Biochemist: How does a nanobody grip a surface that combines a strand's exposed backbone with helical leucines and a tryptophan, all bordered by charged side chains? That is the problem posed by this anti-sigma factor antagonist from Roseburia.

The target sequence is: MEAAYRKEADCMIVPMPREVDHHVAGNMSREIDLLAESWHVHRIVFDFAGTDFMDSSGIGILIGRKKTMDMHAGKVTAVNLGERVYKIFEKSGLFQIISLEEEEK

The starting nanobody is: EVQLVESGGGLVQPGGSLRLSCAASGFAISGDTQSWVRQAPGKGLEWIGRIDTSGDIDYNPSLKSLVTISRDNSKNTLYLQMNSLRAEDTATYYCARLVELKGPGYIEVFVYWGQGTTVTVSS

The predicted pose of the binder on its target:
Amino acid sequence: MEAAYRKEADCMIVPMPREVDHHVAGNMSREIDLLAESWHVHRIVFDFAGTDFMDSSGIGILIGRKKTMDMHAGKVTAVNLGERVYKIFEKSGLFQIISLEEEEK
Amino acid sequence: EVQLVESGGGLVQPGGSLRLSCAASGFAISGDTQSWVRQAPGKGLEWIGRIDTSGDIDYNPSLKSLVTISRDNSKNTLYLQMNSLRAEDTATYYCARLVELKGPGYIEVFVYWGQGTTVTVSS
């Protein structure tokens, strides 16, 4: 895990790694949960700018955080989907629960 | 090399007290924010609280009456004092170092974890 997490006001930005798989999923889930609680965030933005691939473990990160944020009336969105990740979102049904958002700078 | 090593876990009776330690090496704990978290078996991670570089402490409101966080900079050690323990406090307890880098309108954070120490509250 080499990328830093970012907080802007009550929003947390999570930079996803090049491959989002079982090698990273457990540790990322722990870190996201720690920071979301510690920062009292109301929105998590998953940033896929550097991501080439995501498997079922990666999908689980998103679903798990969506479930947690729903309990607190928060939001989960995604930005910067590349072509392959976009197709994974389509085929897995993730767009039914996670909306796309334009990245703000 | 940065390391965080938790200790002080074990078996304690309901109503009892326990002090956990988190010994840091490779950095000065006064220079960063540290957090305590816990994870009960089969459950999600629960944030206990944090202490920042100024010594200001913020607690999970649901745990505030149970716990006290402190830091001894001369021993480079973070502490978690727990009182009036209950069975639901059974968990693995972790300390985490949060390296916060301030940017324009945002904060970047890197997280470093200890290995955890297990607390069992049982008669």
């Amino acid at each position: 895990m080499e990328a830093a997490y970012r907080k802007e006001a009550d929003c947390m930005i999570v930079p996803m790694p090049r491959e989002v798989d079982h090698h990273v999923a457990g540790n990322m889930s722990r870190e996201i949960d720690l920071l979301a609680e510690s920062w009292h965030v109301h929105r998590i933005v998953f940033d896929f700018a550097g991501t080439d691939f995501m498997d079922s473990s990666g999908i689980g990160i998103l679903i798990g955080r969506k479930k947690t944020m729903d309990m607190h009336a928060g939001k989960v969105t995604a930005v910067n989907l590349g072509e392959r990740v976009y197709k994974i979102f389509e085929k897995s049904g993730l767009f039914q629960i996670i909306s796309l958002e334009e990245e703000e700078k | 090399e940065v390391q965080l090593v938790e200790s002080g876990g074990g078996l304690v009776q309901p109503g009892g007290s326990l002090r956990l330690s988190c010994a840091a090496s490779g950095f000065a704990i006064s220079g960063d924010t540290q957090s305590w978290v816990r994870q009960a078996p089969g459950k999600g991670l629960e944030w206990i609280g944090r202490i920042d570089t100024s010594g200001d402490i913020d607690y999970n409101p649901s745990l505030k009456s149970l716990v006290t966080i402190s830091r001894d900079n001369s021993k480079n050690t973070l502490y978690l004092q727990m009182n009036s323990l209950r069975a639901e406090d059974t968990a693995t307890y972790y300390c985490a170092r949060l390296v916060e880098l301030k940017g324009p309108g945002y904060i970047e954070v890197f997280v470093y974890w200890g290995q955890g120490t297990t607390v069992t509250v049982s008669s």

Structural biologist: Every structure and outcome here is a computed prediction, untested by experiment. Numbering runs sequentially along each chain, with no antibody scheme. At the start, the binder's CDR3 pairs with the backbone of target Y5 and K7, while framework L45, W47 and W113 lie against the target's helical surface.

Biochemist: What does the first trial, D58K/A96F, do?

Structural biologist: Binder D58 in CDR2 grazes target H40, and A96 in CDR3 grazes target L34. The pair scores below the start, which stays the baseline. No reliable pose emerges, so the contacts cannot tell us whether reversed charge or added bulk is responsible.

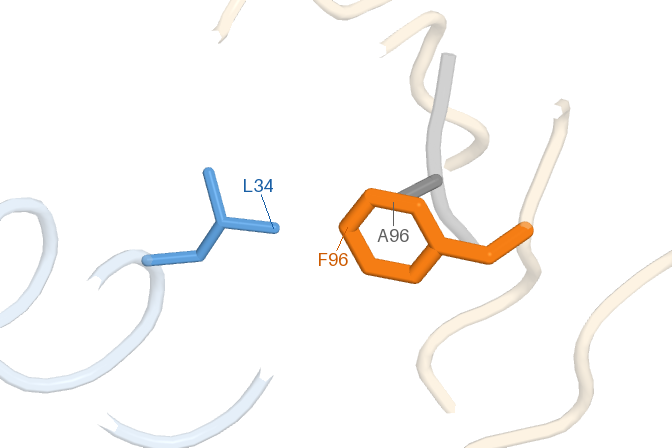
A96F is shown beside target L34, with the old side chain gray, the new one orange and target residues blue. Dashes in these pictures mark polar contacts in a single prediction; only those that persist from model to model count as bonds in the text.

Biochemist: And I107N/V111Y, both in CDR3?

Structural biologist: I107 makes a backbone hydrogen bond with target K7, and V111 rests against target E31 and L35. Predicted binding is greatly reduced. The placement is uncertain, but tyrosine may be too large for valine's space.

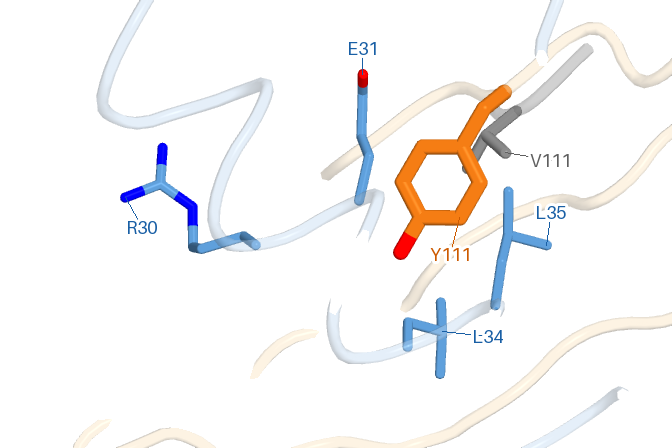
V111Y is shown with target R30, E31, L34 and L35.

Biochemist: What about G105H/V109T/F110L in the same loop?

Structural biologist: G105 skims target E8, V109 pairs with the backbone of target Y5 and contacts W39, and F110 sits against target A4. This variant scores far below the baseline. With three mutations and no dependable pose, none can be singled out.

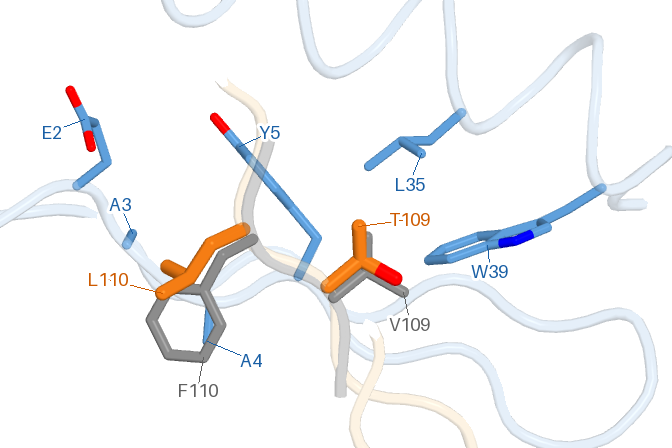
V109T/F110L is shown with target E2, A3, A4, Y5, L35 and W39.

Biochemist: What happens with V109A alone?

Structural biologist: This trims the valine that meets target Y5 and W39. Predicted binding is improved, making this the baseline. Alanine keeps both contacts, while binder E100 gains a hydrogen bond to target W39 and binder E108 reaches target R6. The smaller side chain may let the surrounding loop settle differently.

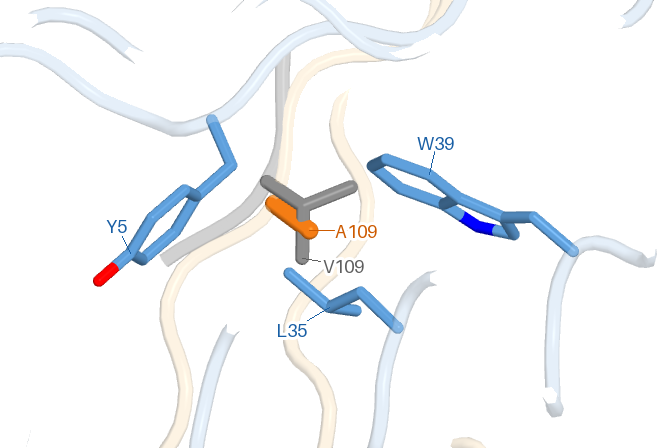
V109A is shown with target Y5, L35 and W39.

Biochemist: How does E100W fare?

Structural biologist: E100 in CDR3 supplies that hydrogen bond to target W39. The mutation is predicted to diminish binding sharply, leaving no trustworthy pose. Exchanging a hydrogen-bond acceptor for a bulky ring could both remove the bond and crowd the site.

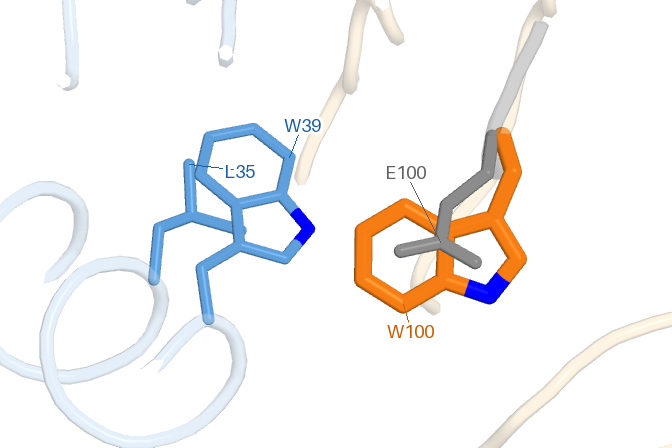
E100W is shown with target L35 and W39.

Biochemist: And Y106G?

Structural biologist: Y106 in CDR3 leans on target R6. The variant scores below the baseline. Glycine only brushes target K7, so the cost plausibly comes from losing the ring's packing in this version of the loop.

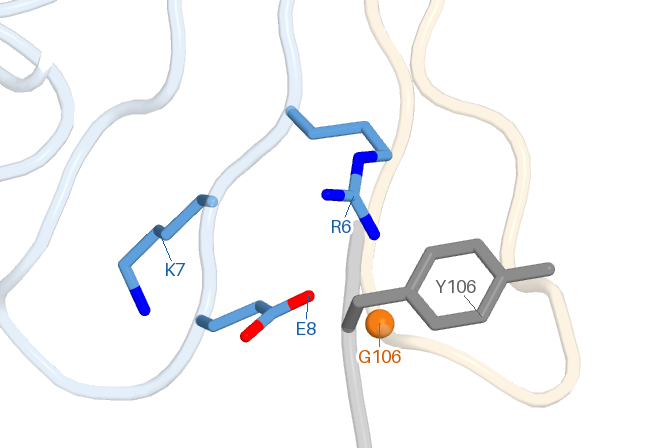
Y106G is shown with target R6, K7 and E8.

Biochemist: What comes of I107Y/A109M/V111F?

Structural biologist: I107 and A109 pair with the target strand, A109 also touches target W39, and V111 meets target E31, L34 and L35. Predicted binding is greatly reduced, and the binder cannot be placed reliably. All three side chains grow, which suggests crowding.

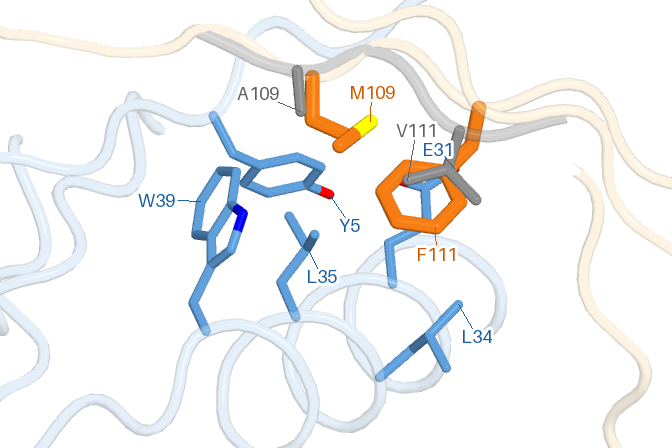
A109M/V111F is shown with target Y5, E31, L34, L35 and W39.

Biochemist: What about L98E/G103L?

Structural biologist: Within CDR3, L98 lies against target L34 and L35, while G103 has no consistent partner. The pair scores above the baseline and replaces it. E98 still contacts target L35 and adds a hydrogen bond to S38, whereas L103 finds no lasting contact here. Glutamate may suit this spot because its methylenes pack while its tip accepts hydrogen bonds, though neither mutation is tried alone.

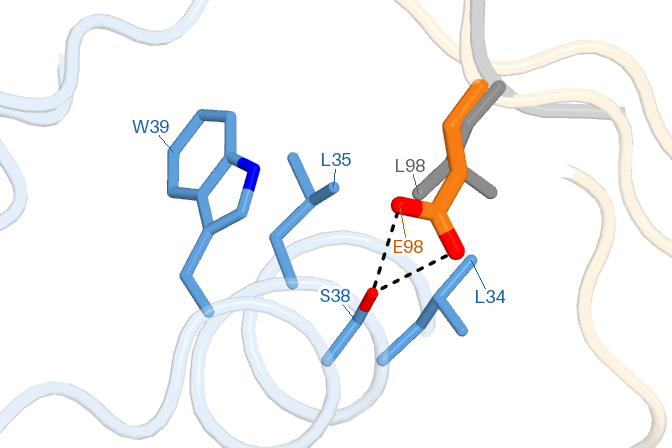
L98E is shown with target L34, L35, S38 and W39.

Biochemist: How does L101E/Y106G/F110R compare?

Structural biologist: L101 in CDR3 has no stable target contact, Y106 rests on target R6 and E8, and F110 grazes target E2 and A3. The combination is predicted to boost binding, and all three carry forward. R110 lies against target E2 and A4, forming a salt bridge with E2. E101 has no regular partner, and G106 brushes target K7. Since Y106G alone is unfavorable earlier, the other changes may offset it, perhaps through that charge pair.

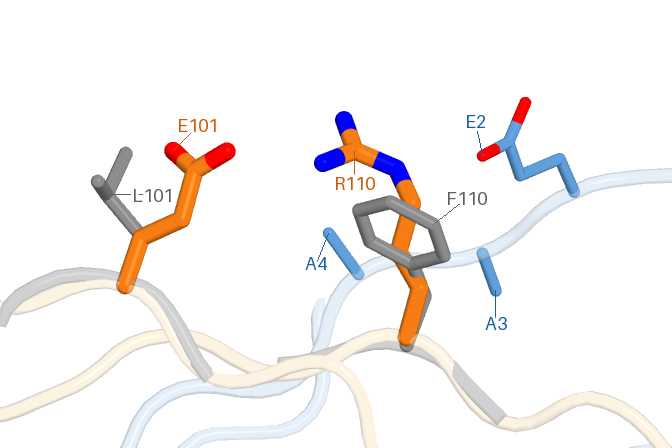
F110R/L101E is shown with target E2, A3 and A4.

Biochemist: And S35M/D58F?

Structural biologist: Binder S35 in CDR1 lightly touches target L34 and S38, and D58 now hydrogen-bonds to target H40. This scores far below the baseline. M35 contacts target L34 and E98 gains a bond to target W39, but F58 has no steady partner. Binder W47 also loses target H40, and R50 loses its bond and packing with target S38. Disruption along this edge probably outweighs the gains.

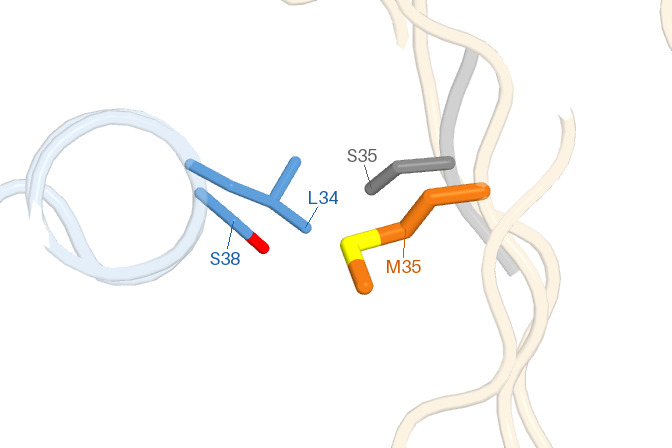
S35M is shown with target L34 and S38.

Biochemist: What does R50S do by itself?

Structural biologist: R50 in CDR2 lies against target S38 and hydrogen-bonds to its backbone. Predicted binding is essentially unchanged, and the baseline keeps arginine. Serine scarcely reaches S38, so that bond seems dispensable, and its loss alone is unlikely to explain the previous trial.

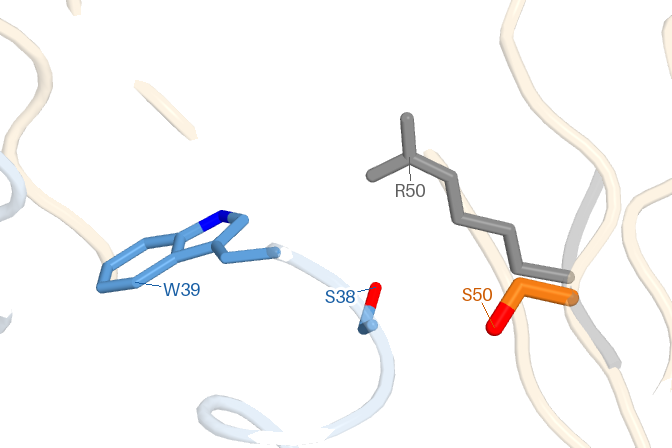
R50S is shown with target S38 and W39.

Biochemist: What about S35N/Y112K?

Structural biologist: S35 skims target L34 and S38, and Y112 in CDR3 hydrogen-bonds to target E2. Predicted binding is improved, and both mutations join the baseline. Binder N35 and V37 now pack against target L34, K112 forms a salt bridge with target E2, and E98 takes over from E100 in bonding to target W39. Binder V111 loses target L34. Closer packing, the charge pair or both could explain the gain.

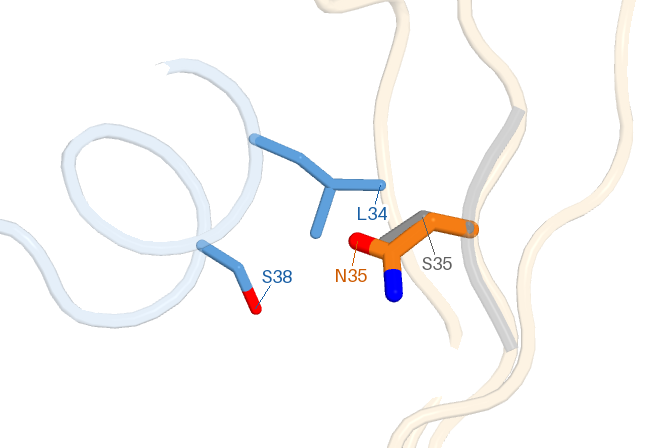
S35N is shown with target L34 and S38.

Biochemist: How does E98I/E108Q fare?

Structural biologist: E98 contacts target L35 and hydrogen-bonds to S38 and W39, while E108 rests on target A4. The pair is predicted to diminish binding greatly. Q108 keeps its contact, and I98 meets target L34 and L35 but cannot make those bonds. Binder E100 regains target W39, yet binder V37, W47 and L103 lose their packing with target L34, S38 and R6, respectively. Losing the polar tip at 98 is the likelier cause, though it is not isolated.

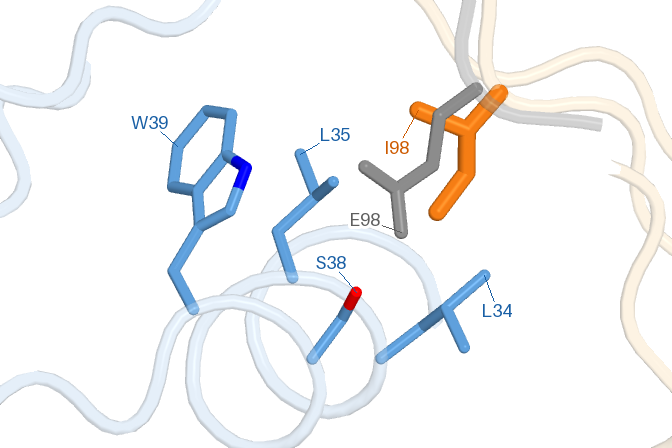
E98I is shown with target L34, L35, S38 and W39.

Biochemist: And I107F/R110Y?

Structural biologist: I107 bonds to the backbone of target K7 and nestles against K7 and W39, while R110 contacts target E2 and A4. The variant scores below the baseline. F107 keeps the same partners, Y110 retains only E2, and binder K112 adds packing there. Losing the A4 contact or a positive charge near E2 may matter, as may the bulk at 107.

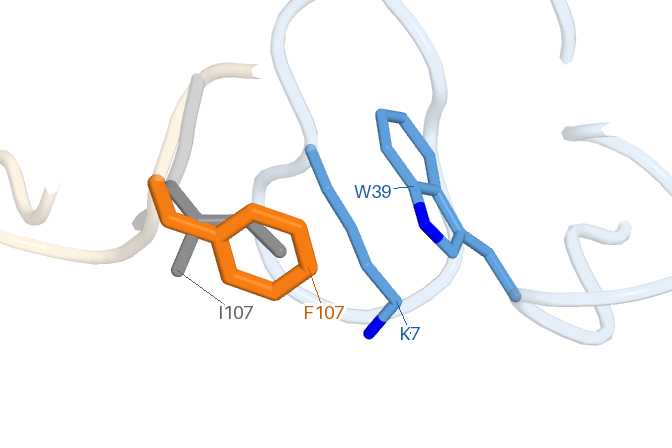
I107F is shown with target K7 and W39.

Biochemist: What follows from A96G/G106D/A109E?

Structural biologist: A96 and G106 just reach target L34 and K7, respectively, and A109 pairs with target Y5 beside W39. Predicted binding is sharply reduced, with no credible pose. A carboxylate may fit poorly in alanine's space, but the other mutations could contribute.

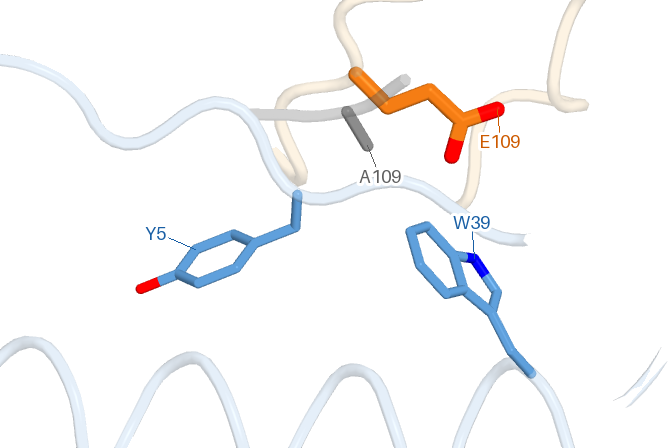
A109E is shown with target Y5 and W39.

Biochemist: What if A109V restores the valine?

Structural biologist: Alanine holds that backbone bond to target Y5 and touches W39. Predicted binding is about unchanged, so A109 stays. Valine keeps both contacts, although binder I107 loses packing with target K7 and W39, and L103 loses target R6. Alanine's earlier advantage seems to depend on the surrounding sequence, for reasons the contacts don't reveal.

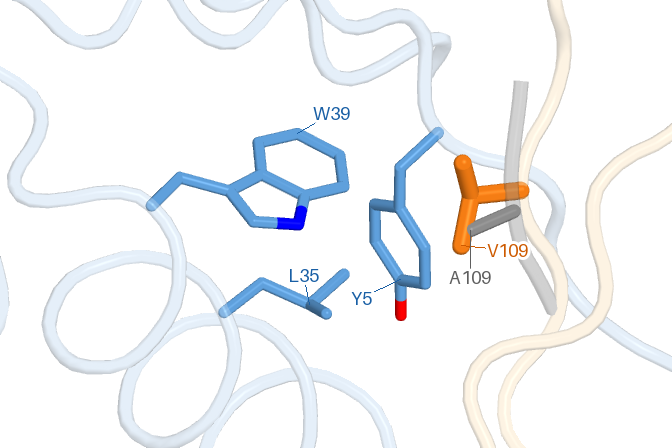
A109V is shown with target Y5, L35 and W39.

Biochemist: What about G106E/I107Q/E108D?

Structural biologist: G106 grazes target K7, I107 engages target K7 and W39, and E108 touches target A4. Predicted binding is reduced. Q107 keeps its bond and packing with K7 but loses W39. E106 has no settled contact, and D108 adds target R6 while binder L103 loses it. Weaker hydrophobic contact with W39 is one plausible cause.

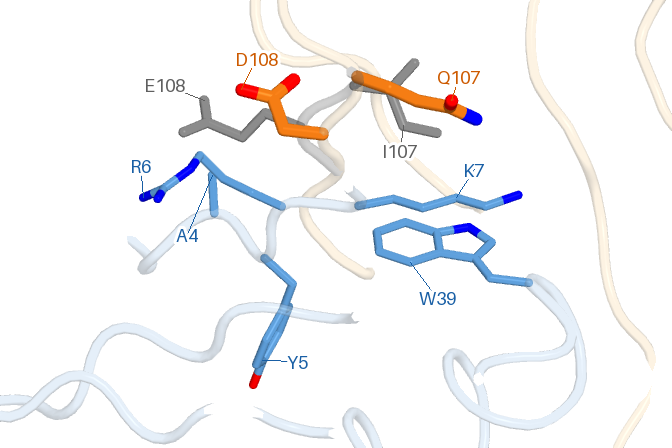
I107Q/E108D is shown with target A4, Y5, R6, K7 and W39.

Biochemist: And E108L/K112Y?

Structural biologist: E108 sits against target A4, and K112 makes the salt bridge with target E2. This scores about level with the baseline, which is retained. L108 still meets A4, and Y112 packs against E2 and hydrogen-bonds to it, while binder R50 and R110 lose packing with target S38 and E2, respectively. The salt bridge therefore looks replaceable, unless L108 compensates.

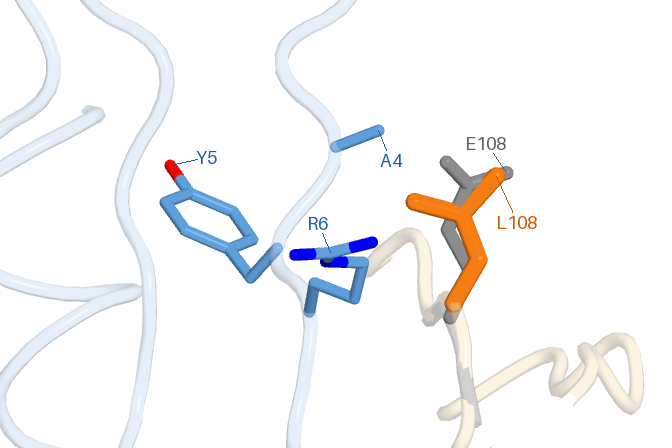
E108L is shown with target A4, Y5 and R6.

Biochemist: How does A109E/R110Y compare?

Structural biologist: A109 meets target Y5 and W39, and R110 meets target E2 and A4. The pair scores far below the baseline and yields no convincing pose. Both trials containing A109E fall steeply, which suggests that glutamate is poorly tolerated there, although it always comes with other mutations.

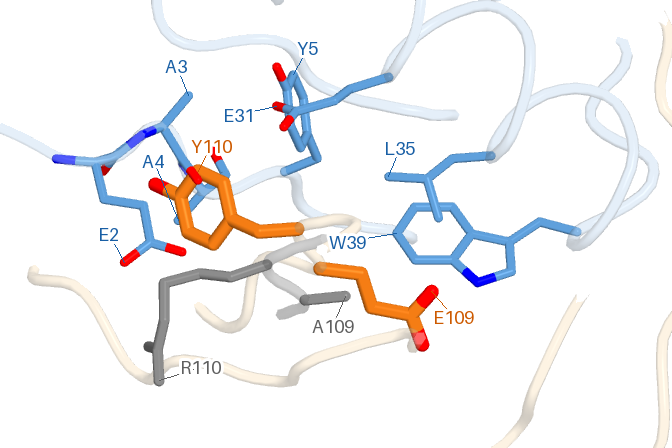
A109E/R110Y is laid onto the earlier design's pose, with target E2, A3, A4, Y5, E31, L35 and W39.

Biochemist: Which design is best overall?

Structural biologist: The one carrying S35N/L98E/L101E/G103L/Y106G/V109A/F110R/Y112K. It scores far above the start, and its interface is predicted with confidence.

Its sequence is: EVQLVESGGGLVQPGGSLRLSCAASGFAISGDTQNWVRQAPGKGLEWIGRIDTSGDIDYNPSLKSLVTISRDNSKNTLYLQMNSLRAEDTATYYCAREVEEKLPGGIEARVKWGQGTTVTVSS

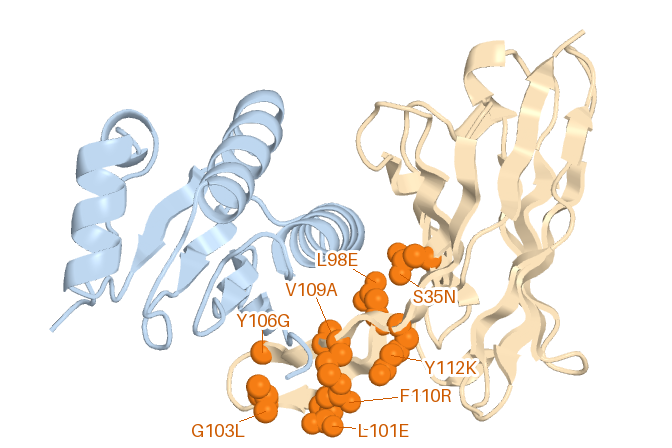
The whole final complex is shown with the target pale blue, the binder pale orange and side chains that differ from the start as orange spheres.

Biochemist: So what does this target want from a binder?

Structural biologist: The predictions favor a CDR3 whose backbone at 107 and 109 pairs with target K7 and Y5, with isoleucine at 107 and alanine or valine at 109 against target W39. Along the helix, they favor glutamate at 98 bonding to target S38 and W39, a compact V111 against target E31 and L35, and binder N35, V37, L45 and W113 around target L34. At the edges, they favor D58 beside target H40, and arginine at 110 with lysine or tyrosine at 112 near target E2. Binder positions 50 and 108 appear more tolerant.

They disfavor tryptophan at 100. On the evidence of combined mutations, they also disfavor aromatic rings at 111, long or charged side chains at 109, and replacing D58, E98 or I107.